Designing a minibinder against the sulfurtransferase subunit TusC

The binder covers a largely helical surface of TusC, a sulfurtransferase complex subunit from Alteromonadaceae, where exposed leucines and aromatic rings lie among polar and charged side chains.

The target sequence is: MATLLIRQTHSPYDSSDASEGLDFALGATNFGHNVIVLFSGRGVLQLLNNQAPPAGTKNHAKRLNLLPLYDIEKCYVCSRSLTDFFPAALSDPTLLMNVVKPIETKEIASLLSQVDHVVTF

The starting binder, 70 residues with two helices, is: SLEFLLPFAENPETLLELFESQEPQRKERIKRVGKKIGFTEEELEEEISQMEKINRKFLKRLLDIRRRRQ

All structures and outcomes here are computed predictions, and real binding may differ. Each step makes substitutions in the current lead, the best binder so far.

1. M51L and R61Y alter the binder's second helix, where Met51 touches target Leu26 and Tyr70 and Arg61 has no lasting contact. Would they make predicted binding worse or better? Result: Better, and this becomes the current lead. Leu51 keeps both partners and adds target Asp23, although binder Ile37 and Asn55 lose contacts with target Asn65 and Asn30. Leucine may fit more snugly, but Tyr61, though not engaging the target, could also contribute.

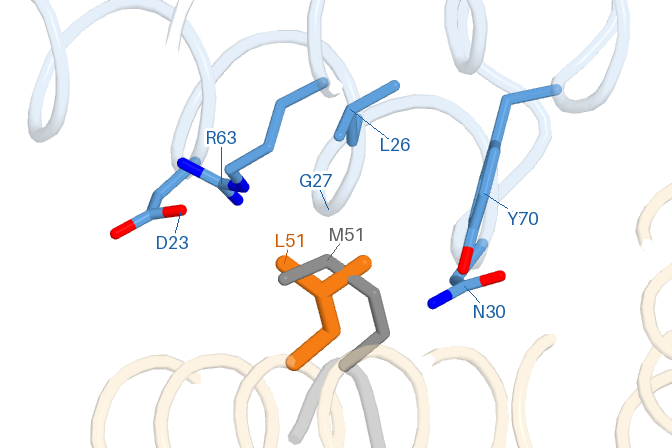
M51L is shown near target Asp23, Leu26 and Tyr70, with the old side chain gray, the new one orange and target residues blue. Dashes in these pictures mark polar contacts in a single prediction; a bond that most other predictions lack is treated as absent in the text.

2. R26T replaces a first-helix arginine that hydrogen-bonds to target Thr29 and Asn30 and pairs with Asp71, while F58Y alters a ring resting on target Phe31. How is this variant expected to fare against the current lead? Result: It fares worse. No reliable pose emerges, and threonine is probably too short to reach the arginine's partners.

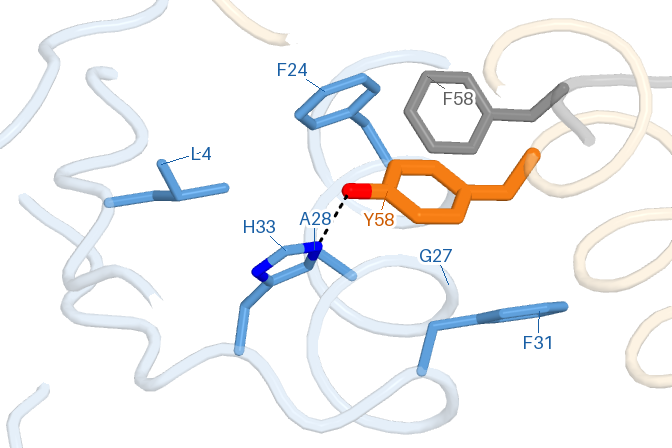
F58Y is shown near target Phe24 and Phe31.

3. F8E and F39Y change binder loop residues: Phe8 touches target Leu4 and His33, and Phe39 lies against target Lys62, Asn65 and Leu66. What is the predicted effect on binding? Result: Decline, and a large one. The binder cannot be placed with confidence. Both substitutions add polarity at packing sites, so either could be responsible.

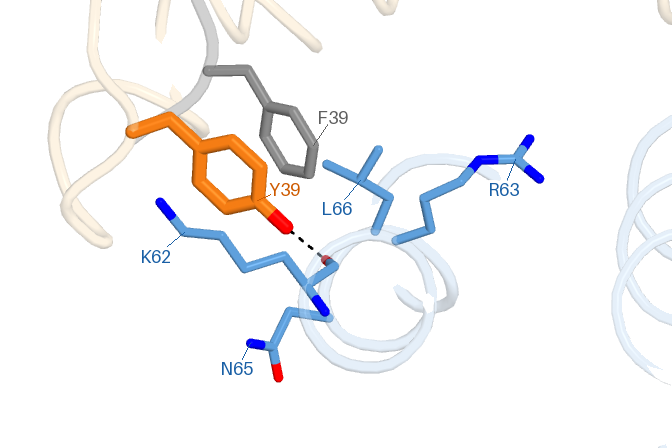
F39Y is shown beside target Lys62, Asn65 and Leu66.

4. R29Y and I30M sit in the first helix. Binder Arg29 bonds to target Asp71 and the Leu69 backbone, and binder Ile30 rests on target Leu69 and Tyr70. Is the modelled binder stronger or weaker? Result: Weaker. Its placement is uncertain. Tyrosine may be too bulky, or flexible methionine may pack less neatly than branched isoleucine.

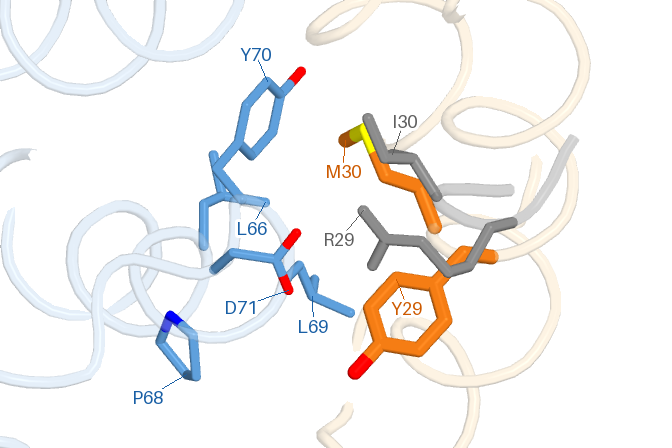
R29Y and I30M are shown near target Leu69, Tyr70 and Asp71.

5. Assume F39L and L59I are introduced, replacing the ring against target Lys62, Asn65 and Leu66 and a second-helix leucine on target Phe31. Is binding predicted to drop? Result: Yes, sharply. No dependable complex is found. Leucine may cover too little of the ring's site, though isoleucine could also disturb the helix.

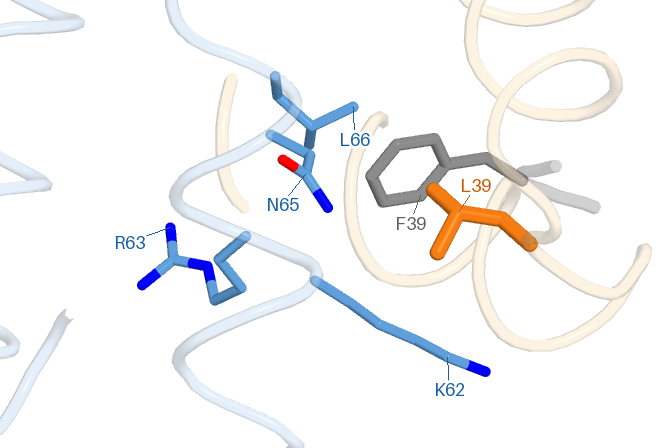
F39L is shown beside target Lys62, Asn65 and Leu66.

6. R26H, I54M, N55G and F58Y come together. Binder Arg26 bonds to target Thr29, Asn30 and Asp71, binder Ile54 touches target Asp23, and binder Asn55 and Phe58 touch target Phe31. Would modelled binding be worse or better? Result: Far worse. There is no clear pose to inspect, but histidine lacks arginine's reach and glycine tends to loosen helices, both plausible causes.

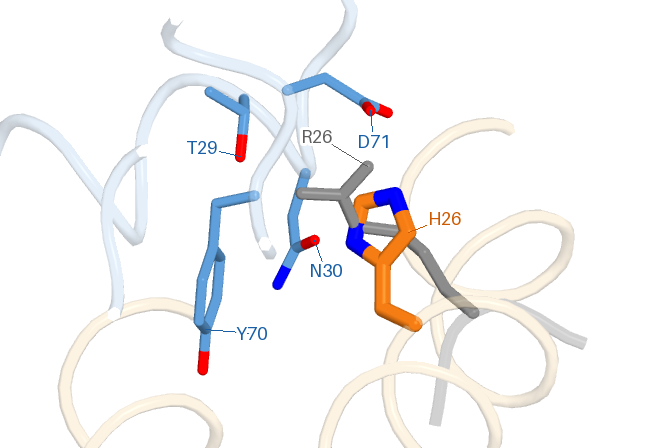
R26H is shown near target Thr29, Asn30 and Asp71.

7. R26I replaces the same arginine, and F39Y adds a hydroxyl to the ring on target Lys62, Asn65 and Leu66. How does the pair fare in the prediction? Result: Much worse than the current lead. The binding position is unresolved. Isoleucine's side chain cannot hydrogen-bond, and a second setback with Tyr39 suggests its hydroxyl is unwelcome.

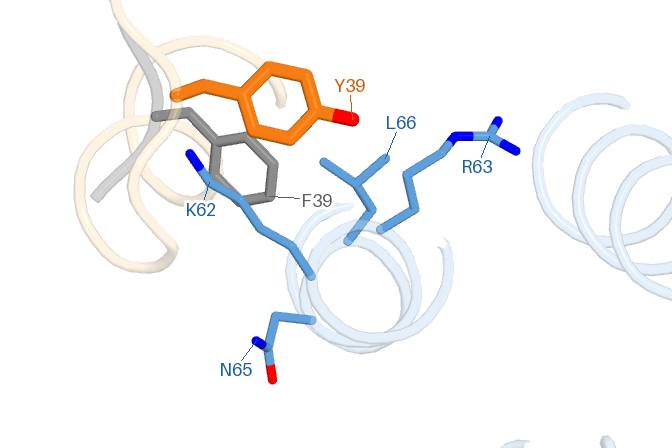
F39Y is shown near target Lys62 and Leu66, with the variant laid onto the earlier design's pose.

8. E47D shortens a second-helix glutamate that pairs with target Arg63, touches Leu66 and sits near the like-charged Asp23. N55Q lengthens a residue on target Phe31. Is a stronger or weaker binder expected? Result: A weaker one. No firm pose is obtained. Aspartate may fall short of the salt bridge, or glutamine may crowd its site.

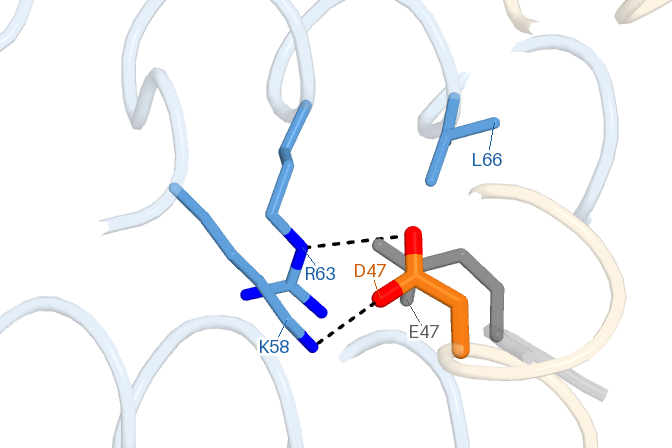
E47D is shown near target Lys58, Arg63 and Leu66.

9. Assume P12V, R29S, K57A and F58Y are made. Binder Pro12 and Lys57 have no persistent partners, Arg29 bonds to target Leu69 and Asp71, and binder Phe58 touches target Phe31. Is binding predicted to drop? Result: No, it is predicted to rise, and all four are carried forward. Binder Val12, Ser29 and Ala57 hold no contacts, Tyr58 stays on target Phe31, and binder Asn55 gains a hydrogen bond to the target's Gly27 backbone. The bonds from Arg29 appear dispensable, and removing proline may steady the first helix, but no single substitution can be credited.

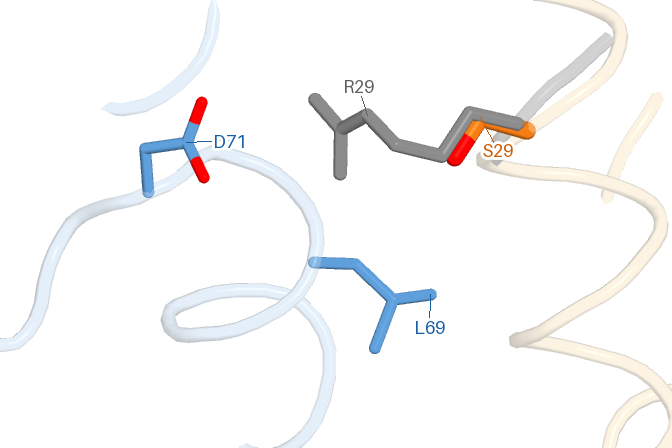
R29S is shown near target Leu69 and Asp71.

10. V33M enlarges a first-helix residue on target Leu69, and F39L removes the ring on target Lys62, Asn65 and Leu66. What word describes the computed change in binding? Result: Decline, a steep one. The binder finds no convincing position. F39L is shared with step 5, which points toward the lost ring without clearing the methionine.

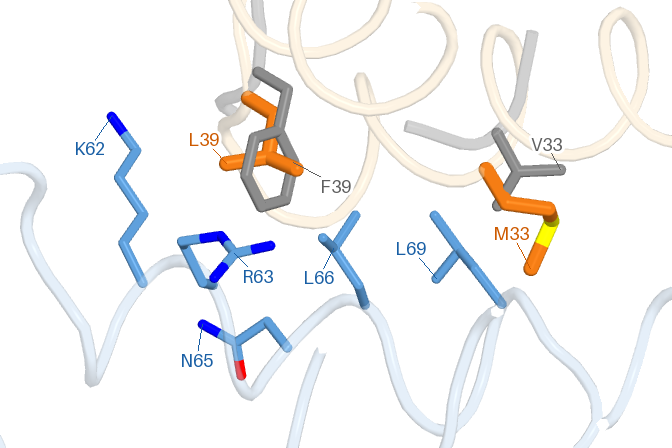
V33M and F39L are shown near target Lys62, Leu66 and Leu69.

11. L18I alters a first-helix contact with target Phe31, and F39M puts a flexible chain in place of that same ring. Is the predicted binder stronger or weaker? Result: Much weaker. The pose is again uncertain. Hydrophobicity alone seems insufficient at binder position 39, although every replacement there has come with another substitution.

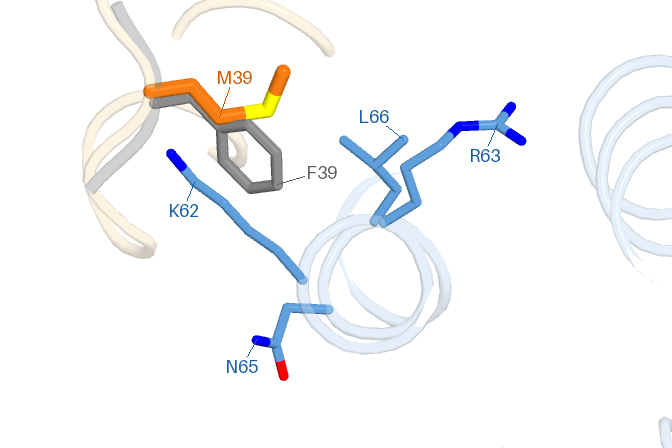
F39M is shown near target Lys62 and Leu66, with the variant laid onto the earlier design's pose.

12. F8D replaces a loop ring now touching target Ala2, His33 and His117, and L15F enlarges a first-helix residue on target Phe31. How is this variant expected to fare? Result: It fares better and becomes the current lead. Asp8 has no stable contact, while Phe15 meets target Phe31, ring against ring. Binder Leu2 reaches target Phe24, binder Phe4 moves from there to target Leu4, and the binder's Leu5 backbone bonds to target His33. Binder Leu18 loses its contact, and Asn55 its new hydrogen bond. Aromatic packing, the rearranged loop or both may explain the gain.

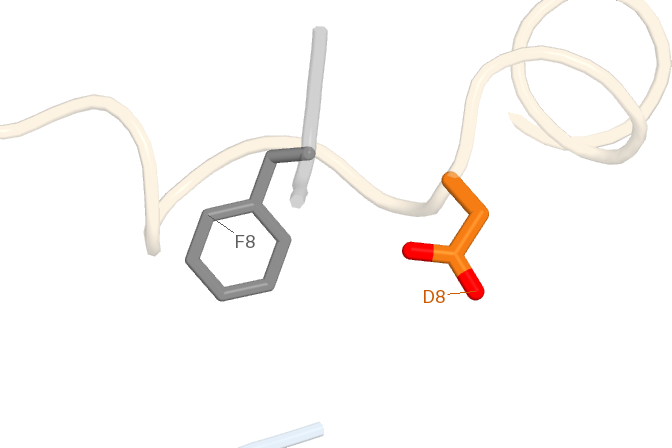
F8D is shown with the old binder laid onto the new pose and no target residue close enough to draw.

13. L2M changes the loop residue on target Phe24, and R26T removes the arginine bonded to target Thr29, Asn30 and Asp71. What happens to predicted binding? Result: Decline, by a wide margin. No trustworthy pose results, and as in step 2, the missing arginine is a likely cause.

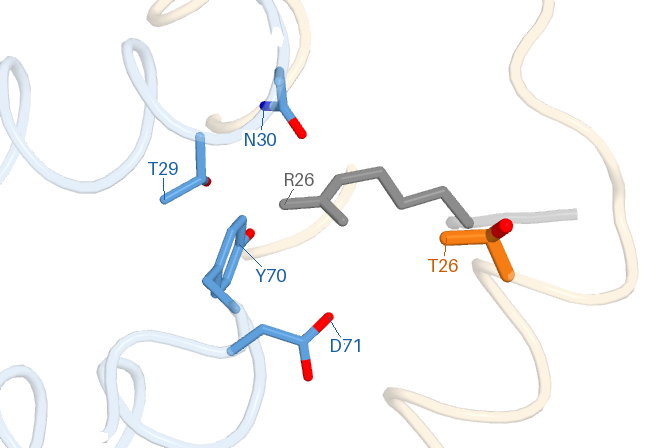
R26T is shown near target Thr29, Asn30 and Asp71.

14. L2M, at the contact with target Phe24, now comes with E23M, which replaces a first-helix glutamate lacking a regular partner. Is the computed binder stronger or weaker? Result: Stronger, and both are kept. Met2 spans target Phe24 and Val119, and binder Met23 lies against target Asn30. Binder Asn55 regains its bond to target Gly27, while binder Arg26 loses its salt bridge. The methionines plausibly extend the packing, and the decline in step 13 now looks attributable to R26T.

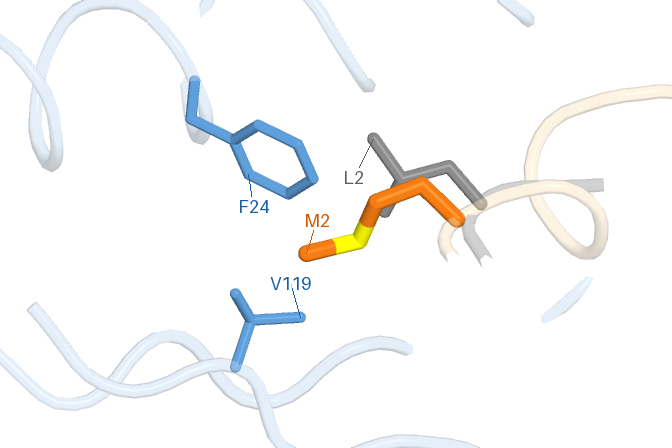
L2M is shown beside target Phe24 and Val119.

15. Assume R26T and R69A are introduced. Binder Arg26 now only hydrogen-bonds to target Thr29 and Asn30, and Arg69, near the binder's end, holds no contact. Is binding predicted to drop? Result: Yes, heavily. The complex is poorly defined, suggesting that those hydrogen bonds matter even without the salt bridge.

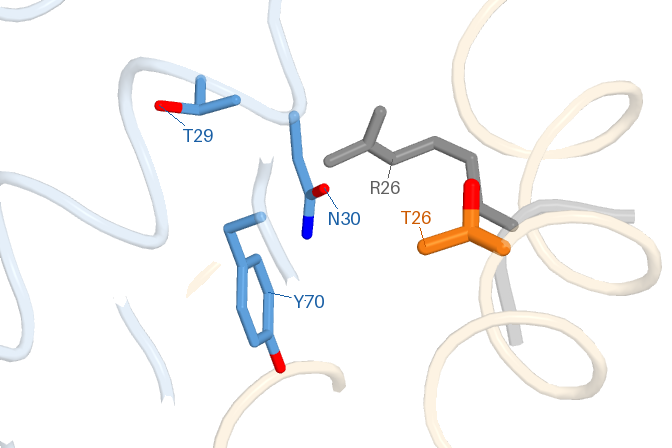
R26T is shown near target Thr29, Asn30 and Tyr70.

16. D8H and N11A change binder residues around the start of the first helix, neither in sustained contact with the target. Would predicted binding be worse or better? Result: Far worse. His8 only grazes target His117, and binder Ala11 stays unengaged. Binder Met2 loses target Val119, and binder Leu5 loses target Phe31 and His33. The original polar residues may help shape the loop that makes those contacts.

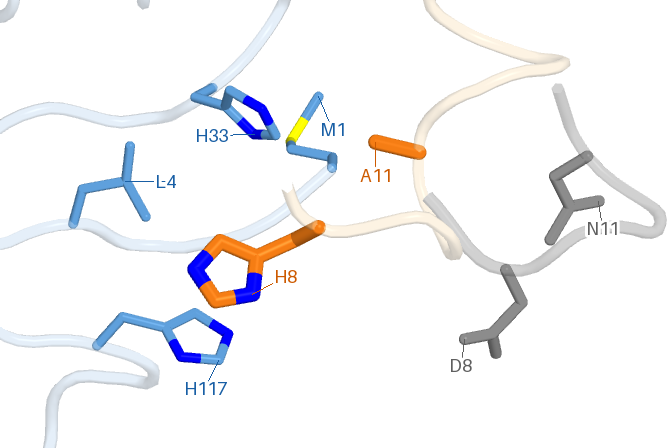
D8H and N11A are shown with target Leu4, His33 and His117, the old binder laid onto the new pose.

17. Q22N shortens a residue with no consistent partner, and E47I replaces the glutamate that now bridges target Lys58 and Arg63 and touches Leu66. How does the modelled variant fare? Result: Much worse. Ile47 touches target Leu66 and Leu69 but cannot form salt bridges. The pose shifts, the N-terminal loop trades contacts, and binder Gly38 loses its backbone bond to target Lys62. The negative charge probably helps hold the binder in register.

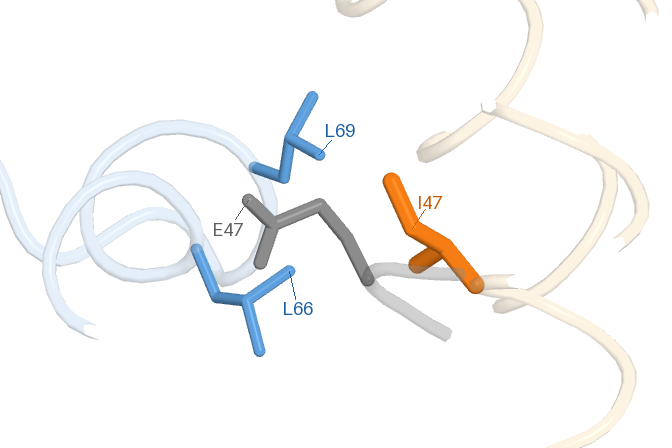
E47I is shown near target Leu66 and Leu69, with the old binder laid onto the new pose.

18. L5Y enlarges a loop leucine that touches target Phe24 and Phe31 and bonds through its backbone to His33. E47T removes the acid facing target Lys58 and Arg63. What word sums up the expected effect on binding? Result: Decline, and a severe one. No settled pose appears. Lost charge pairing, crowding by tyrosine or both may be responsible.

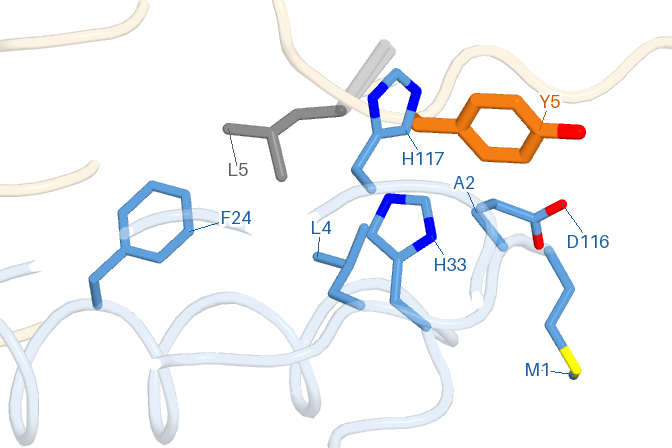
L5Y is shown near target Leu4, Phe24 and His33.

19. E47I again removes that acid, while L59V shrinks a residue on target Phe31. Is the predicted binder stronger or weaker? Result: Far weaker. Its position is indeterminate. Valine may pack less well, but the missing salt bridges are the feature shared with steps 17 and 18.

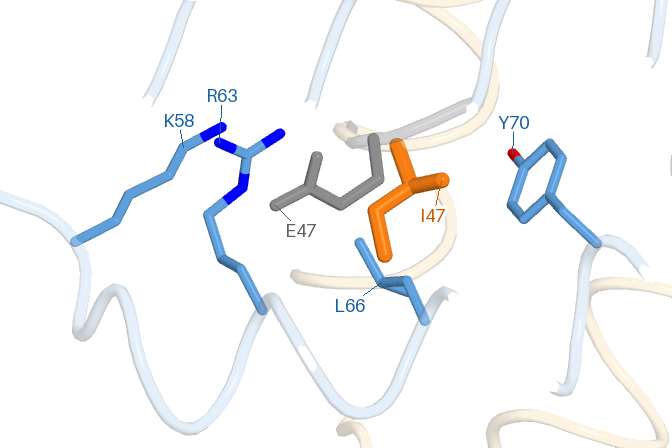
E47I is shown near target Lys58, Arg63 and Leu66, with the variant laid onto the earlier design's pose.

The best design overall is the lead from step 14, which has a confidently modelled interface and is predicted to bind far better than the start. It carries L2M, F8D, P12V, L15F, E23M, R29S, M51L, K57A, F58Y and R61Y.

Its sequence is: SMEFLLPDAENVETFLELFESQMPQRKESIKRVGKKIGFTEEELEEEISQLEKINRAYLKYLLDIRRRRQ

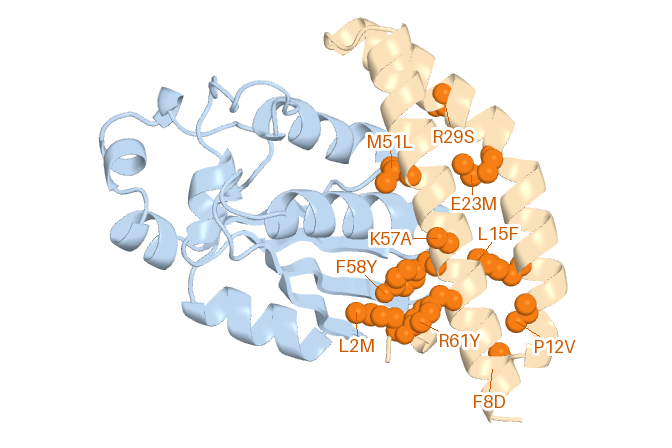
The final complex is shown with the target pale blue, the binder pale orange and side chains that differ from the start as orange spheres.

Since substitutions always come in groups, what this target wants is inferred from recurring patterns. The predictions favor three binder anchors: Arg26, long enough to hydrogen-bond to target Thr29 and Asn30; Phe39, a plain aromatic ring against target Lys62, Asn65, Leu66 and Leu69; and Glu47, an acid that reaches target Lys58 and Arg63. Binder Glu43 and Glu46 add salt bridges to the same basic patch.

Around these anchors, the predictions favor nonpolar packing. Binder Leu5, Phe15, Phe19 and Leu59 surround target Phe31, binder Ile30, Val33 and Ile37 cover target Leu69, and binder Leu51 meets target Leu26 and Tyr70. Binder Met2 and Tyr58 end up on target Phe24, while binder Met23 and the compact, polar Asn55 meet target Asn30.

The changes to avoid are shorter side chains at binder position 26, tyrosine or aliphatic residues at 39, and a shorter or uncharged residue at 47. The predictions also favor keeping the binder's Asp8 and Asn11 pair, which seems to support the interface without steadily touching the target.